Antibody Fv variants against Chlamydia HPr

The binder covered a surface of the Chlamydia phosphocarrier protein HPr made of helices and their neighboring loops. The helices mixed charged side chains with hydrophobic ones, while the loops were rich in glutamate. Every structure and every effect on binding described here was a computational judgment about a modelled interface, not a measurement.

Target sequence: MSGGNDSVLHRPVEAPLMEDGELSAVFTIRNSSGIHVRPAGTIVKLFEGEECEATLTYLGKTVNARSVMSILMLGASYNGEVAVHIKGPSASRVMQKLSEVFNSGFGEL

Starting Fv: VH: QVQLVQSGAEVKKPGASVKVSCKASGYTFTSRAIHWVRQAPGQGLEWMGYIYPKSVFIKYNEKFKGKATMTSDTSASTAYMELSSLRSDDTAVYYCARYGPNSSSSLGYWGQGTTVTVSS VL: DIVMTQSPSTLSASVGDRVTITCKASQSVKTFLAWYQQKPGKAPKLLISDAFKLQSGVPSRFSGSGSGTEFTLTISSLQPDDFATYFCQQDFLYPLTFGQGTKLEIK

Folding the sequences together gives this model.
Amino acid sequence: MSGGNDSVLHRPVEAPLMEDGELSAVFTIRNSSGIHVRPAGTIVKLFEGEECEATLTYLGKTVNARSVMSILMLGASYNGEVAVHIKGPSASRVMQKLSEVFNSGFGEL
Amino acid sequence: QVQLVQSGAEVKKPGASVKVSCKASGYTFTSRAIHWVRQAPGQGLEWMGYIYPKSVFIKYNEKFKGKATMTSDTSASTAYMELSSLRSDDTAVYYCARYGPNSSSSLGYWGQGTTVTVSS
Amino acid sequence: DIVMTQSPSTLSASVGDRVTITCKASQSVKTFLAWYQQKPGKAPKLLISDAFKLQSGVPSRFSGSGSGTEFTLTISSLQPDDFATYFCQQDFLYPLTFGQGTKLEIK
Repeated sequence: MSGGNDSVLHRPVEAPLMEDGELSAVFTIRNSSGIHVRPAGTIVKLFEGEECEATLTYLGKTVNARSVMSILMLGASYNGEVAVHIKGPSASRVMQKLSEVFNSGFGEL
Repeated sequence: QVQLVQSGAEVKKPGASVKVSCKASGYTFTSRAIHWVRQAPGQGLEWMGYIYPKSVFIKYNEKFKGKATMTSDTSASTAYMELSSLRSDDTAVYYCARYGPNSSSSLGYWGQGTTVTVSS
Repeated sequence: DIVMTQSPSTLSASVGDRVTITCKASQSVKTFLAWYQQKPGKAPKLLISDAFKLQSGVPSRFSGSGSGTEFTLTISSLQPDDFATYFCQQDFLYPLTFGQGTKLEIK
């Protein structure tokens, strides 16, 4: 399975200016080890330096996407679905990065 | 049409400071970050950081913390970058830039550049 | 910081040639890589975003490919207007970083 836009197509077609952008998406965990320390760290790094509020939700539990420990507390596992909610000026760009990272199984496929 | 127009060339002595301006037009100024990029003579491009005017959020490249100060004036649709304690190796062209033509693109809009020369 | 390394540093070519410039990242940047063209005294011009997406107004002889750590900019039939310096830039993690540049000269 190649990277890119195969399973979740996100493209900037006449996209509006990103003002108070607010986006949600659901991603499937494709790596067999689930969201352990390395994937959690990867998620936090994508938000580093970004002006936004971000949360992850798994099986009804919602945590801060900027905290490795909070993400680990989700216990999100293989084939699970993680909802991501982002509010802020870079929401679209960060969501695009998250899509690539989830679809590549955090490099653990 | 999105435009970024920068202030004119500056010649400074070591130890002085300089404030470069970047006036934005053709879009809602507070809706997008303004990035700053420098290019020393004969050198490549170096990202300095960005300011998001709506919240006055700033991300600096660690290399330029303490050297560069980014600010903005929303009423003038203008971003500023001040360089302090100038040294000869601060001689460069300084660009402002914005993502675009939409938020998913890379740095698609650039100012014309401001040459800052530091010499005794 | 993610280090971007371009090769070659200088490339001599003739009008009509097929030209390839390579950019390598010190770690995976997925597809978050841009290519810029810069002519003397001018600001960089964005040619390609997201490794392969050609920007509006850029001639179709320009194309980009790659993902992860290795990327290529190709000019299929070089024109006189294409003699410039080309930079790659990763947009995956801060700080944003550029390759050192490739100067494309007329042979």

Binder residues are marked heavy or light and numbered sequentially along each chain, not by an antibody scheme. Each variant was made from the baseline, the best design up to that point, and compared with it.

1. Variant heavy S31M/light L93V had far lower predicted affinity than the baseline. Heavy Ser31 in CDR-H1 had rested against target Glu19, and light Leu93 in CDR-L3 against the target's helical Lys45 and Leu46. The variant could not be placed reliably, so its contacts were unknown. Methionine may have crowded the target loop, or the shorter valine may have fallen short of the helix.

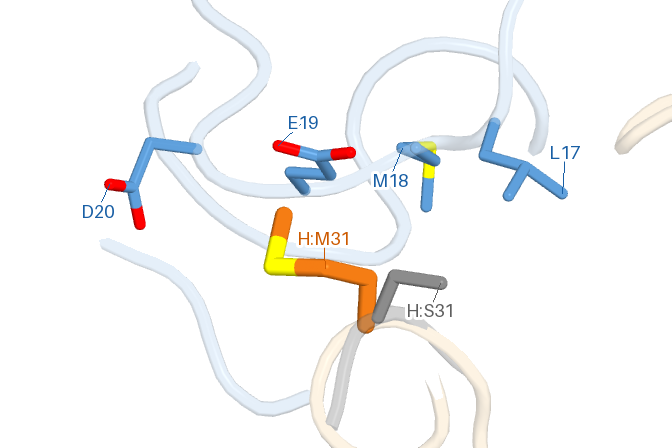
Heavy S31M laid onto the baseline pose, with the old side chain gray, the new one orange and target Leu17, Met18, Glu19 and Asp20 blue. The close-ups each come from a single predicted structure, whose polar contacts are dashed; the description keeps to bonds found in a majority of the models.

2. Heavy F57H/S103Q probably impaired binding severely, according to the prediction. Heavy Phe57 in CDR-H2 had covered target Gly49, Glu50 and Glu51, whereas heavy Ser103 in CDR-H3 had only grazed target Ser92 and Arg93. No dependable pose emerged. The smaller, more polar histidine may have covered the loop poorly, though the longer glutamine could also have interfered.

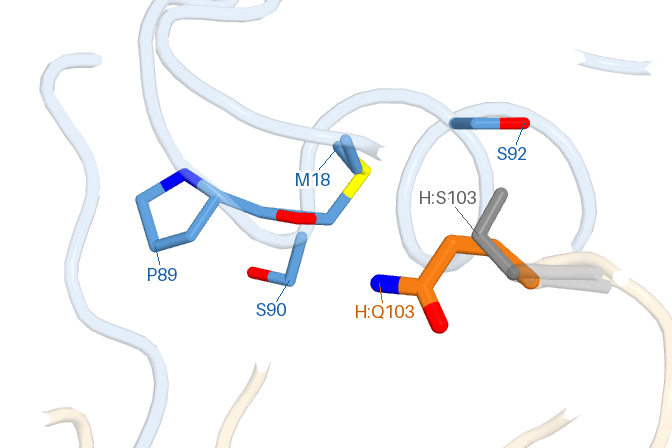
Heavy S103Q laid onto the baseline pose, with target Met18, Pro89, Ser90 and Ser92.

3. For heavy N102M/light F32E/light F92E, the computed consequence for complex formation was a large loss. Light Phe32 in CDR-L1 had lain along target Arg93, Gln96, Lys97 and Glu100. Light Phe92 in CDR-L3 had contacted target Leu46 and Val101, with its backbone hydrogen-bonded to target Lys97. Heavy Asn102 in CDR-H3 had hardly reached target Ala15. The variant's position was uncertain, but putting charges where aromatic rings had covered nonpolar surface seemed the likeliest cause.

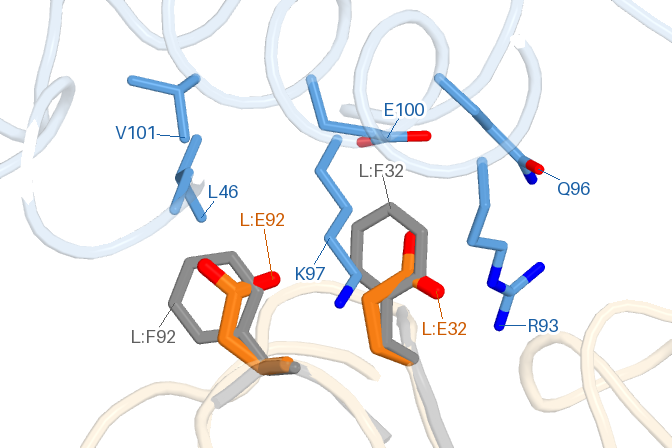
Light F32E/F92E laid onto the baseline pose, with target Leu46, Arg93, Gln96, Lys97, Glu100 and Val101.

4. With heavy R32F/light Y94N, the binder was predicted to grip the target far worse. Heavy Arg32 in CDR-H1 had leaned on target Leu17 and Met18, hydrogen-bonding to the latter's backbone. Light Tyr94 in CDR-L3 had covered target Gly49 and Glu50 and hydrogen-bonded to that glutamate. The new contacts were unresolved. Phenylalanine could not supply arginine's hydrogen bond and asparagine lacked tyrosine's broad face, so either change might have contributed.

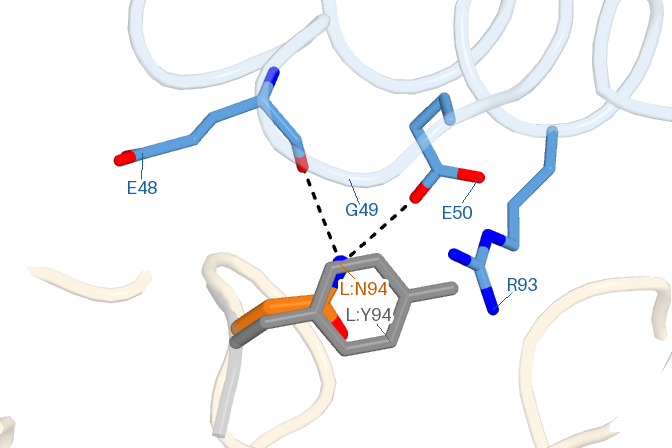
Light Y94N with target Glu48, Gly49, Glu50 and Arg93.

5. Variant heavy F57L/light T31S showed a large decrease in computed affinity and no trustworthy pose. Heavy Phe57 had spanned target Gly49 to Glu51, and light Thr31 in CDR-L1 had hydrogen-bonded to target Glu100. Because serine retained a hydroxyl, suspicion fell more on the loss of the flat ring, a shape suited to the exposed backbone around a glycine.

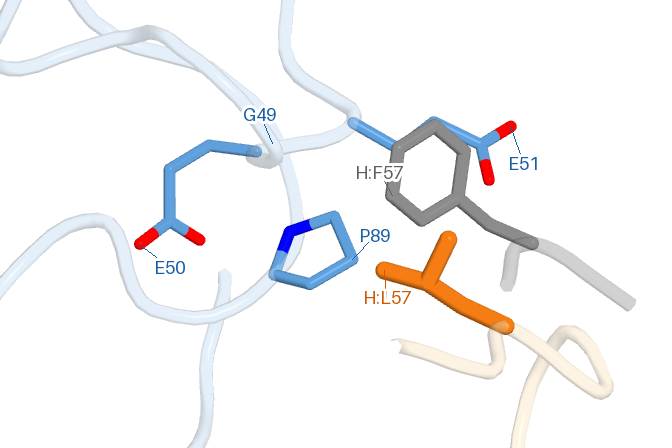
Heavy F57L with target Gly49, Glu50, Glu51 and Pro89.

6. Light K30F/F52L probably improved binding, as modelled. Light Lys30 in CDR-L1 had hydrogen-bonded to target Ser104, and the phenylalanine replacing it settled against target Val101, Ser104 and Phe106. Light position 52 in CDR-L2 made no lasting contact before or after, and light Thr31 lost its hydrogen bond to target Glu100. Covering a largely hydrophobic patch plausibly outweighed the lost polar contacts, although neither change was tested alone. Both entered the baseline.

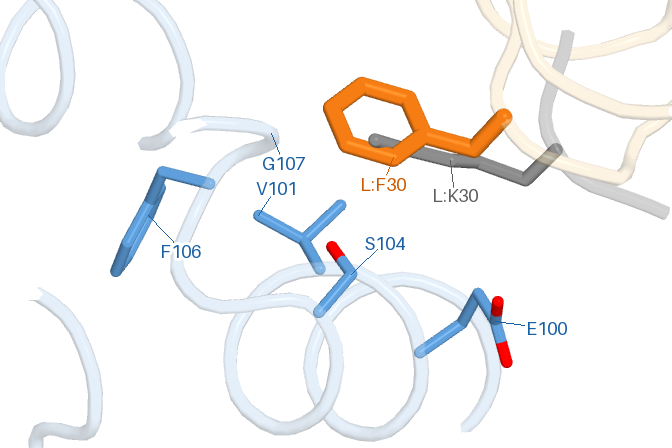
Light K30F with target Glu100, Val101, Ser104, Phe106 and Gly107.

7. For heavy N102G/light F30S, the predicted effect on complex formation was a loss. Light Ser30 merely brushed target Glu100, giving up the ring's contacts with target Val101, Ser104 and Phe106. Heavy position 102 went from no stable contact to a faint one with target Leu17. Uncovering the hydrophobic patch was the simplest explanation.

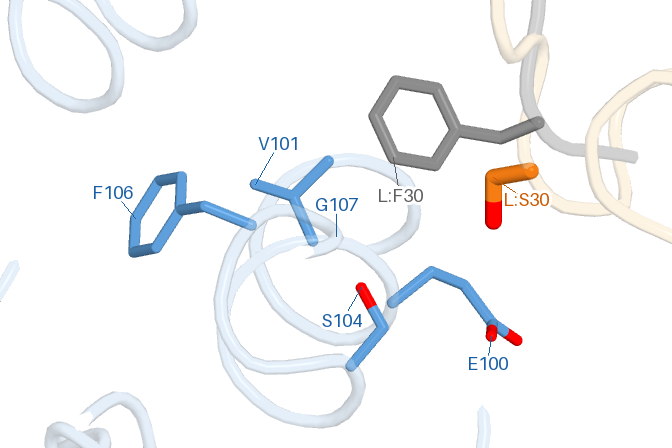
Light F30S with target Glu100, Val101, Ser104 and Phe106.

8. With heavy N102R/light F30S, the binder was expected to hold the target less well. Unlike the asparagine it replaced, heavy Arg102 engaged the target, forming a salt bridge with Glu14 and resting on Ala15, and the pose shifted. Light Ser30 again left the hydrophobic patch and only skimmed target Glu100. The new charge pair apparently did not make up for the missing ring.

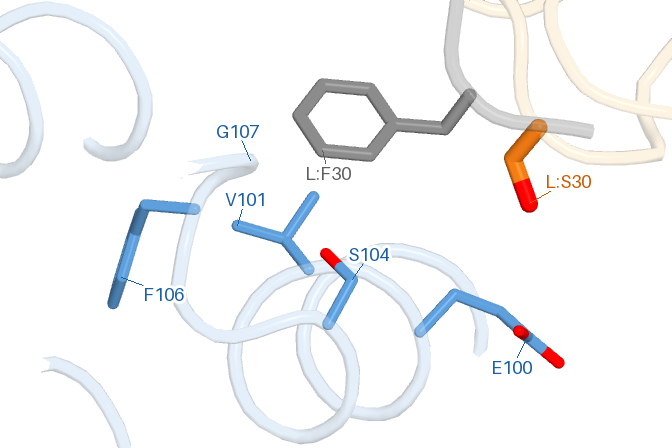
Light F30S with target Glu100, Val101, Ser104, Phe106 and Gly107.

9. Variant light D91F/L93W had lower modelled affinity than the baseline. Light Asp91 in CDR-L3 had formed a salt bridge with target Arg93 and a backbone hydrogen bond to target Lys97; phenylalanine kept only a glancing contact with that lysine. Light Trp93 met target Lys45 and Leu46 as leucine had. Light Phe92 gained packing against target Lys97, but light Phe30 lost target Ser104 and Phe106. The added bulk in CDR-L3 may have disturbed the fit of neighboring CDR-L1.

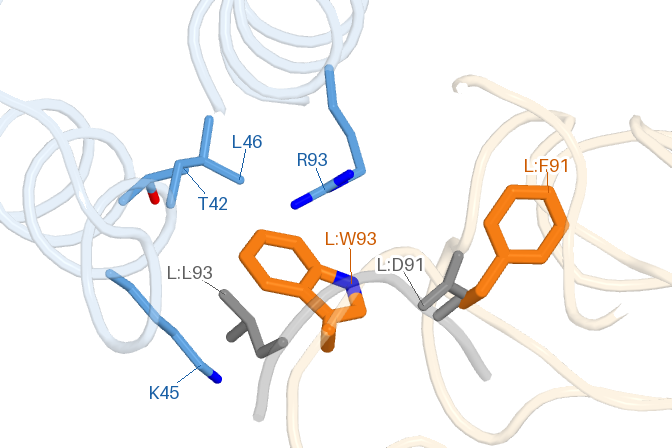
Light D91F/L93W with target Thr42, Lys45, Leu46 and Arg93.

10. Heavy R32L/N102K probably made little difference to predicted binding, and the baseline was kept. Heavy Arg32 had been touching target Leu17, while leucine touched target Met18 instead. Heavy Lys102 scarcely reached target Leu17, where asparagine had made no regular target contact. One modest contact seemed to have been traded for another.

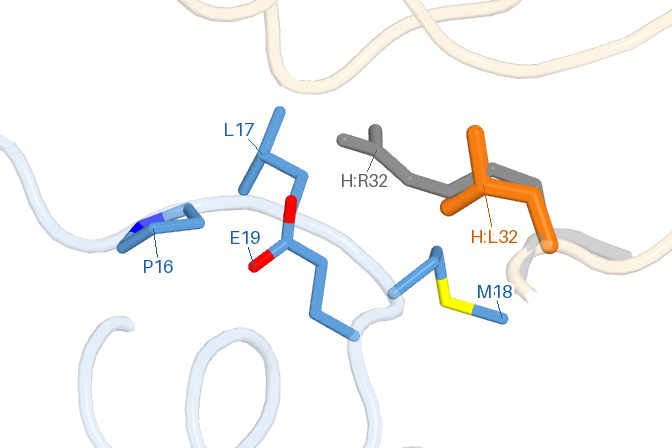
Heavy R32L with target Pro16, Leu17, Met18 and Glu19.

11. For heavy R32Y/heavy V56G/light D91G, the computed result for complex formation was a gain. The pose shifted, and heavy Tyr32 lay against target Pro16, whereas arginine had met target Leu17. Heavy position 56 in CDR-H2 still made no persistent contact. Light Gly91 kept the backbone hydrogen bond to target Lys97 but gave up the salt bridge with target Arg93. Heavy Ser104 now nestled against that arginine, light Phe92 reached target Thr42, and light Tyr94 lost its hydrogen bond to target Glu50. Aromatic rings pair well with proline, and the glycines may have let the loops reseat, but the contributions could not be separated. All three changes were carried forward.

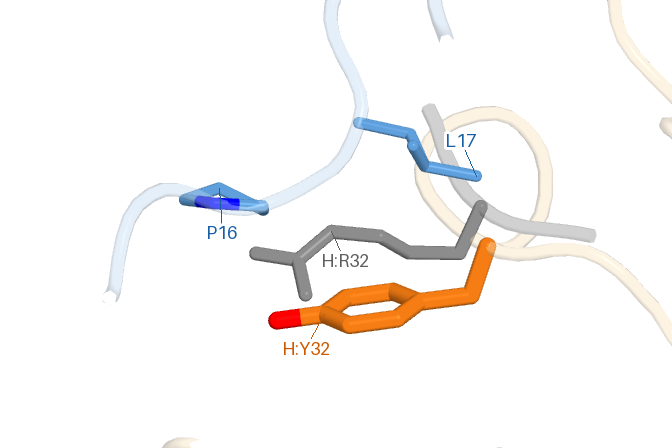
Heavy R32Y with target Pro16 and Leu17.

12. With heavy Y52R/light Y94D, the binder's predicted grip weakened. Heavy Tyr52 in CDR-H2 had rested on target Pro89. Arginine kept that contact and added salt bridges with target Glu19 and Glu50 and a hydrogen bond to target Ser90, but came close to the positive target Arg93. Light Asp94 paired with that same arginine, yet sat near the negative target Glu50, which tyrosine had covered along with target Gly49. Heavy Tyr50 and Phe57 also lost their hold on that glycine, while heavy Lys59 gained a hydrogen bond to the backbone of target Glu48. Repulsion and lost packing likely outweighed the new bonds.

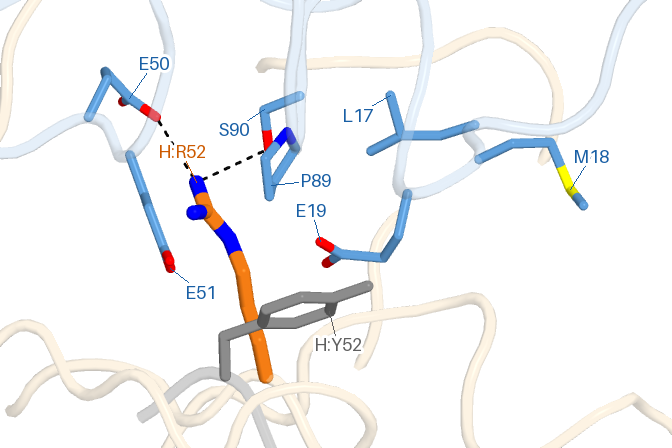
Heavy Y52R with target Leu17, Glu19, Glu50, Pro89 and Ser90.

13. Variant heavy Y32P/F57Y fell below the baseline in predicted affinity. Heavy Pro32 lost tyrosine's contact with target Pro16 and found no stable substitute. Heavy Tyr57 still covered target Gly49 and Glu51, but no longer Glu50. Light Phe92 came away from target Thr42 and Val101, while light Phe30 picked up that threonine and heavy Ser104 reached target Gln96. The missing CDR-H1 ring and the rearranged light-chain packing were plausible causes, leaving the added hydroxyl's role unclear.

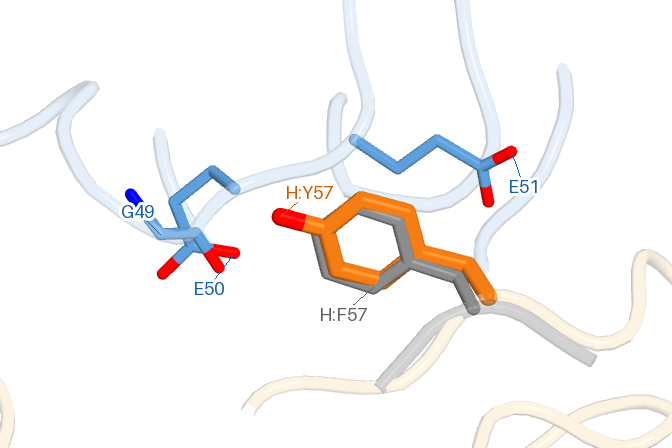
Heavy F57Y with target Gly49, Glu50 and Glu51.

14. Heavy N102I/light L93D was predicted to impair binding greatly. Light Leu93 had contacted target Lys45 and Leu46. Aspartate stayed against the lysine and formed a salt bridge with it, but lost the leucine and approached the like-charged target Glu48. Heavy position 102 moved from target Glu14 to Val13. Light Phe92 lost target Val101 and gained Lys45, light Phe30 reached target Thr42, and light Tyr94 regained its hydrogen bond to target Glu50. The new polar contacts seemed a poor exchange for hydrophobic ones, though the heavy-chain change may have shared the blame.

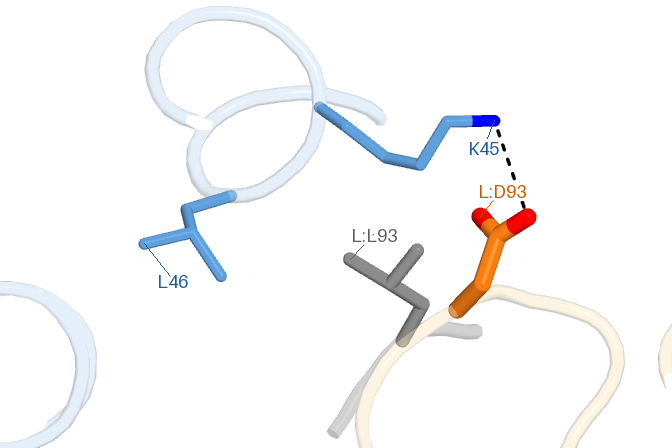
Light L93D with target Lys45 and Leu46.

15. For heavy A33Q/light Y94F, the modelled consequence for complex formation was a gain. Heavy Ala33 in CDR-H1 had made no consistent contact, whereas the longer glutamine lay against target Leu17 and hydrogen-bonded to target Arg93. Light Phe94 covered target Gly49 and Glu50 just as tyrosine had, and the discarded hydroxyl had no target partner in the baseline. A neutral amide plausibly suited this region of mixed charge, though its effect was not isolated. Both changes were kept.

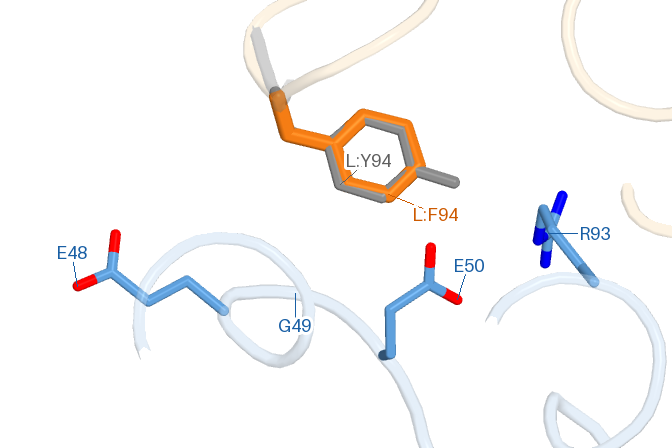
Light Y94F with target Glu48, Gly49, Glu50 and Arg93.

Variant 15 was the best design overall, carrying heavy R32Y/A33Q/V56G and light K30F/F52L/D91G/Y94F. Its interface was modelled with confidence, and it was predicted to bind far better than the starting Fv.

Final Fv: VH: QVQLVQSGAEVKKPGASVKVSCKASGYTFTSYQIHWVRQAPGQGLEWMGYIYPKSGFIKYNEKFKGKATMTSDTSASTAYMELSSLRSDDTAVYYCARYGPNSSSSLGYWGQGTTVTVSS VL: DIVMTQSPSTLSASVGDRVTITCKASQSVFTFLAWYQQKPGKAPKLLISDALKLQSGVPSRFSGSGSGTEFTLTISSLQPDDFATYFCQQGFLFPLTFGQGTKLEIK

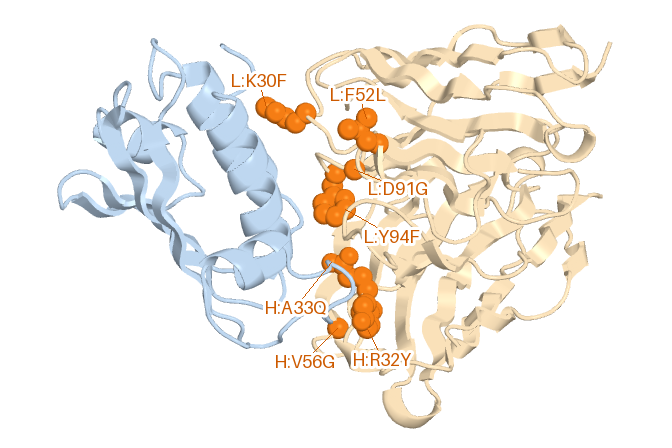
The whole final complex, with the target pale blue, the binder pale orange and the side chains that differ from the start as orange spheres.

On the target's helical side, the predictions favored hydrophobic coverage by the light chain. Light Phe30 and Phe92 shared target Val101 and extended to target Phe106 and Leu46 respectively. Light Phe32 lay along target Lys97 and Glu100, and the medium-sized light Leu93 met target Lys45 and Leu46. The backbones of light Gly91 and Phe92 held target Lys97, and the best design needed no salt bridge from light position 91.

On the target's loops, the predictions favored flat rings: heavy Phe57 and light Phe94 around target Gly49, heavy Tyr32 on target Ala15 and Pro16, and heavy Tyr52 against target Leu17 and Pro89. Neutral hydrogen-bonding groups completed the site, with heavy Gln33 at target Arg93, heavy Tyr50 at the backbone of target Gly49, and heavy Ser55 at target Glu51.

The predictions disfavored variants that put charges in place of these rings or of light Leu93, even when salt bridges formed, perhaps because like charges lay close by. They also went against variants with serine at light position 30, added bulk at light positions 91 and 93, or any tested replacement of heavy Phe57. Since every variant combined changes, these preferences for individual positions remained inferences.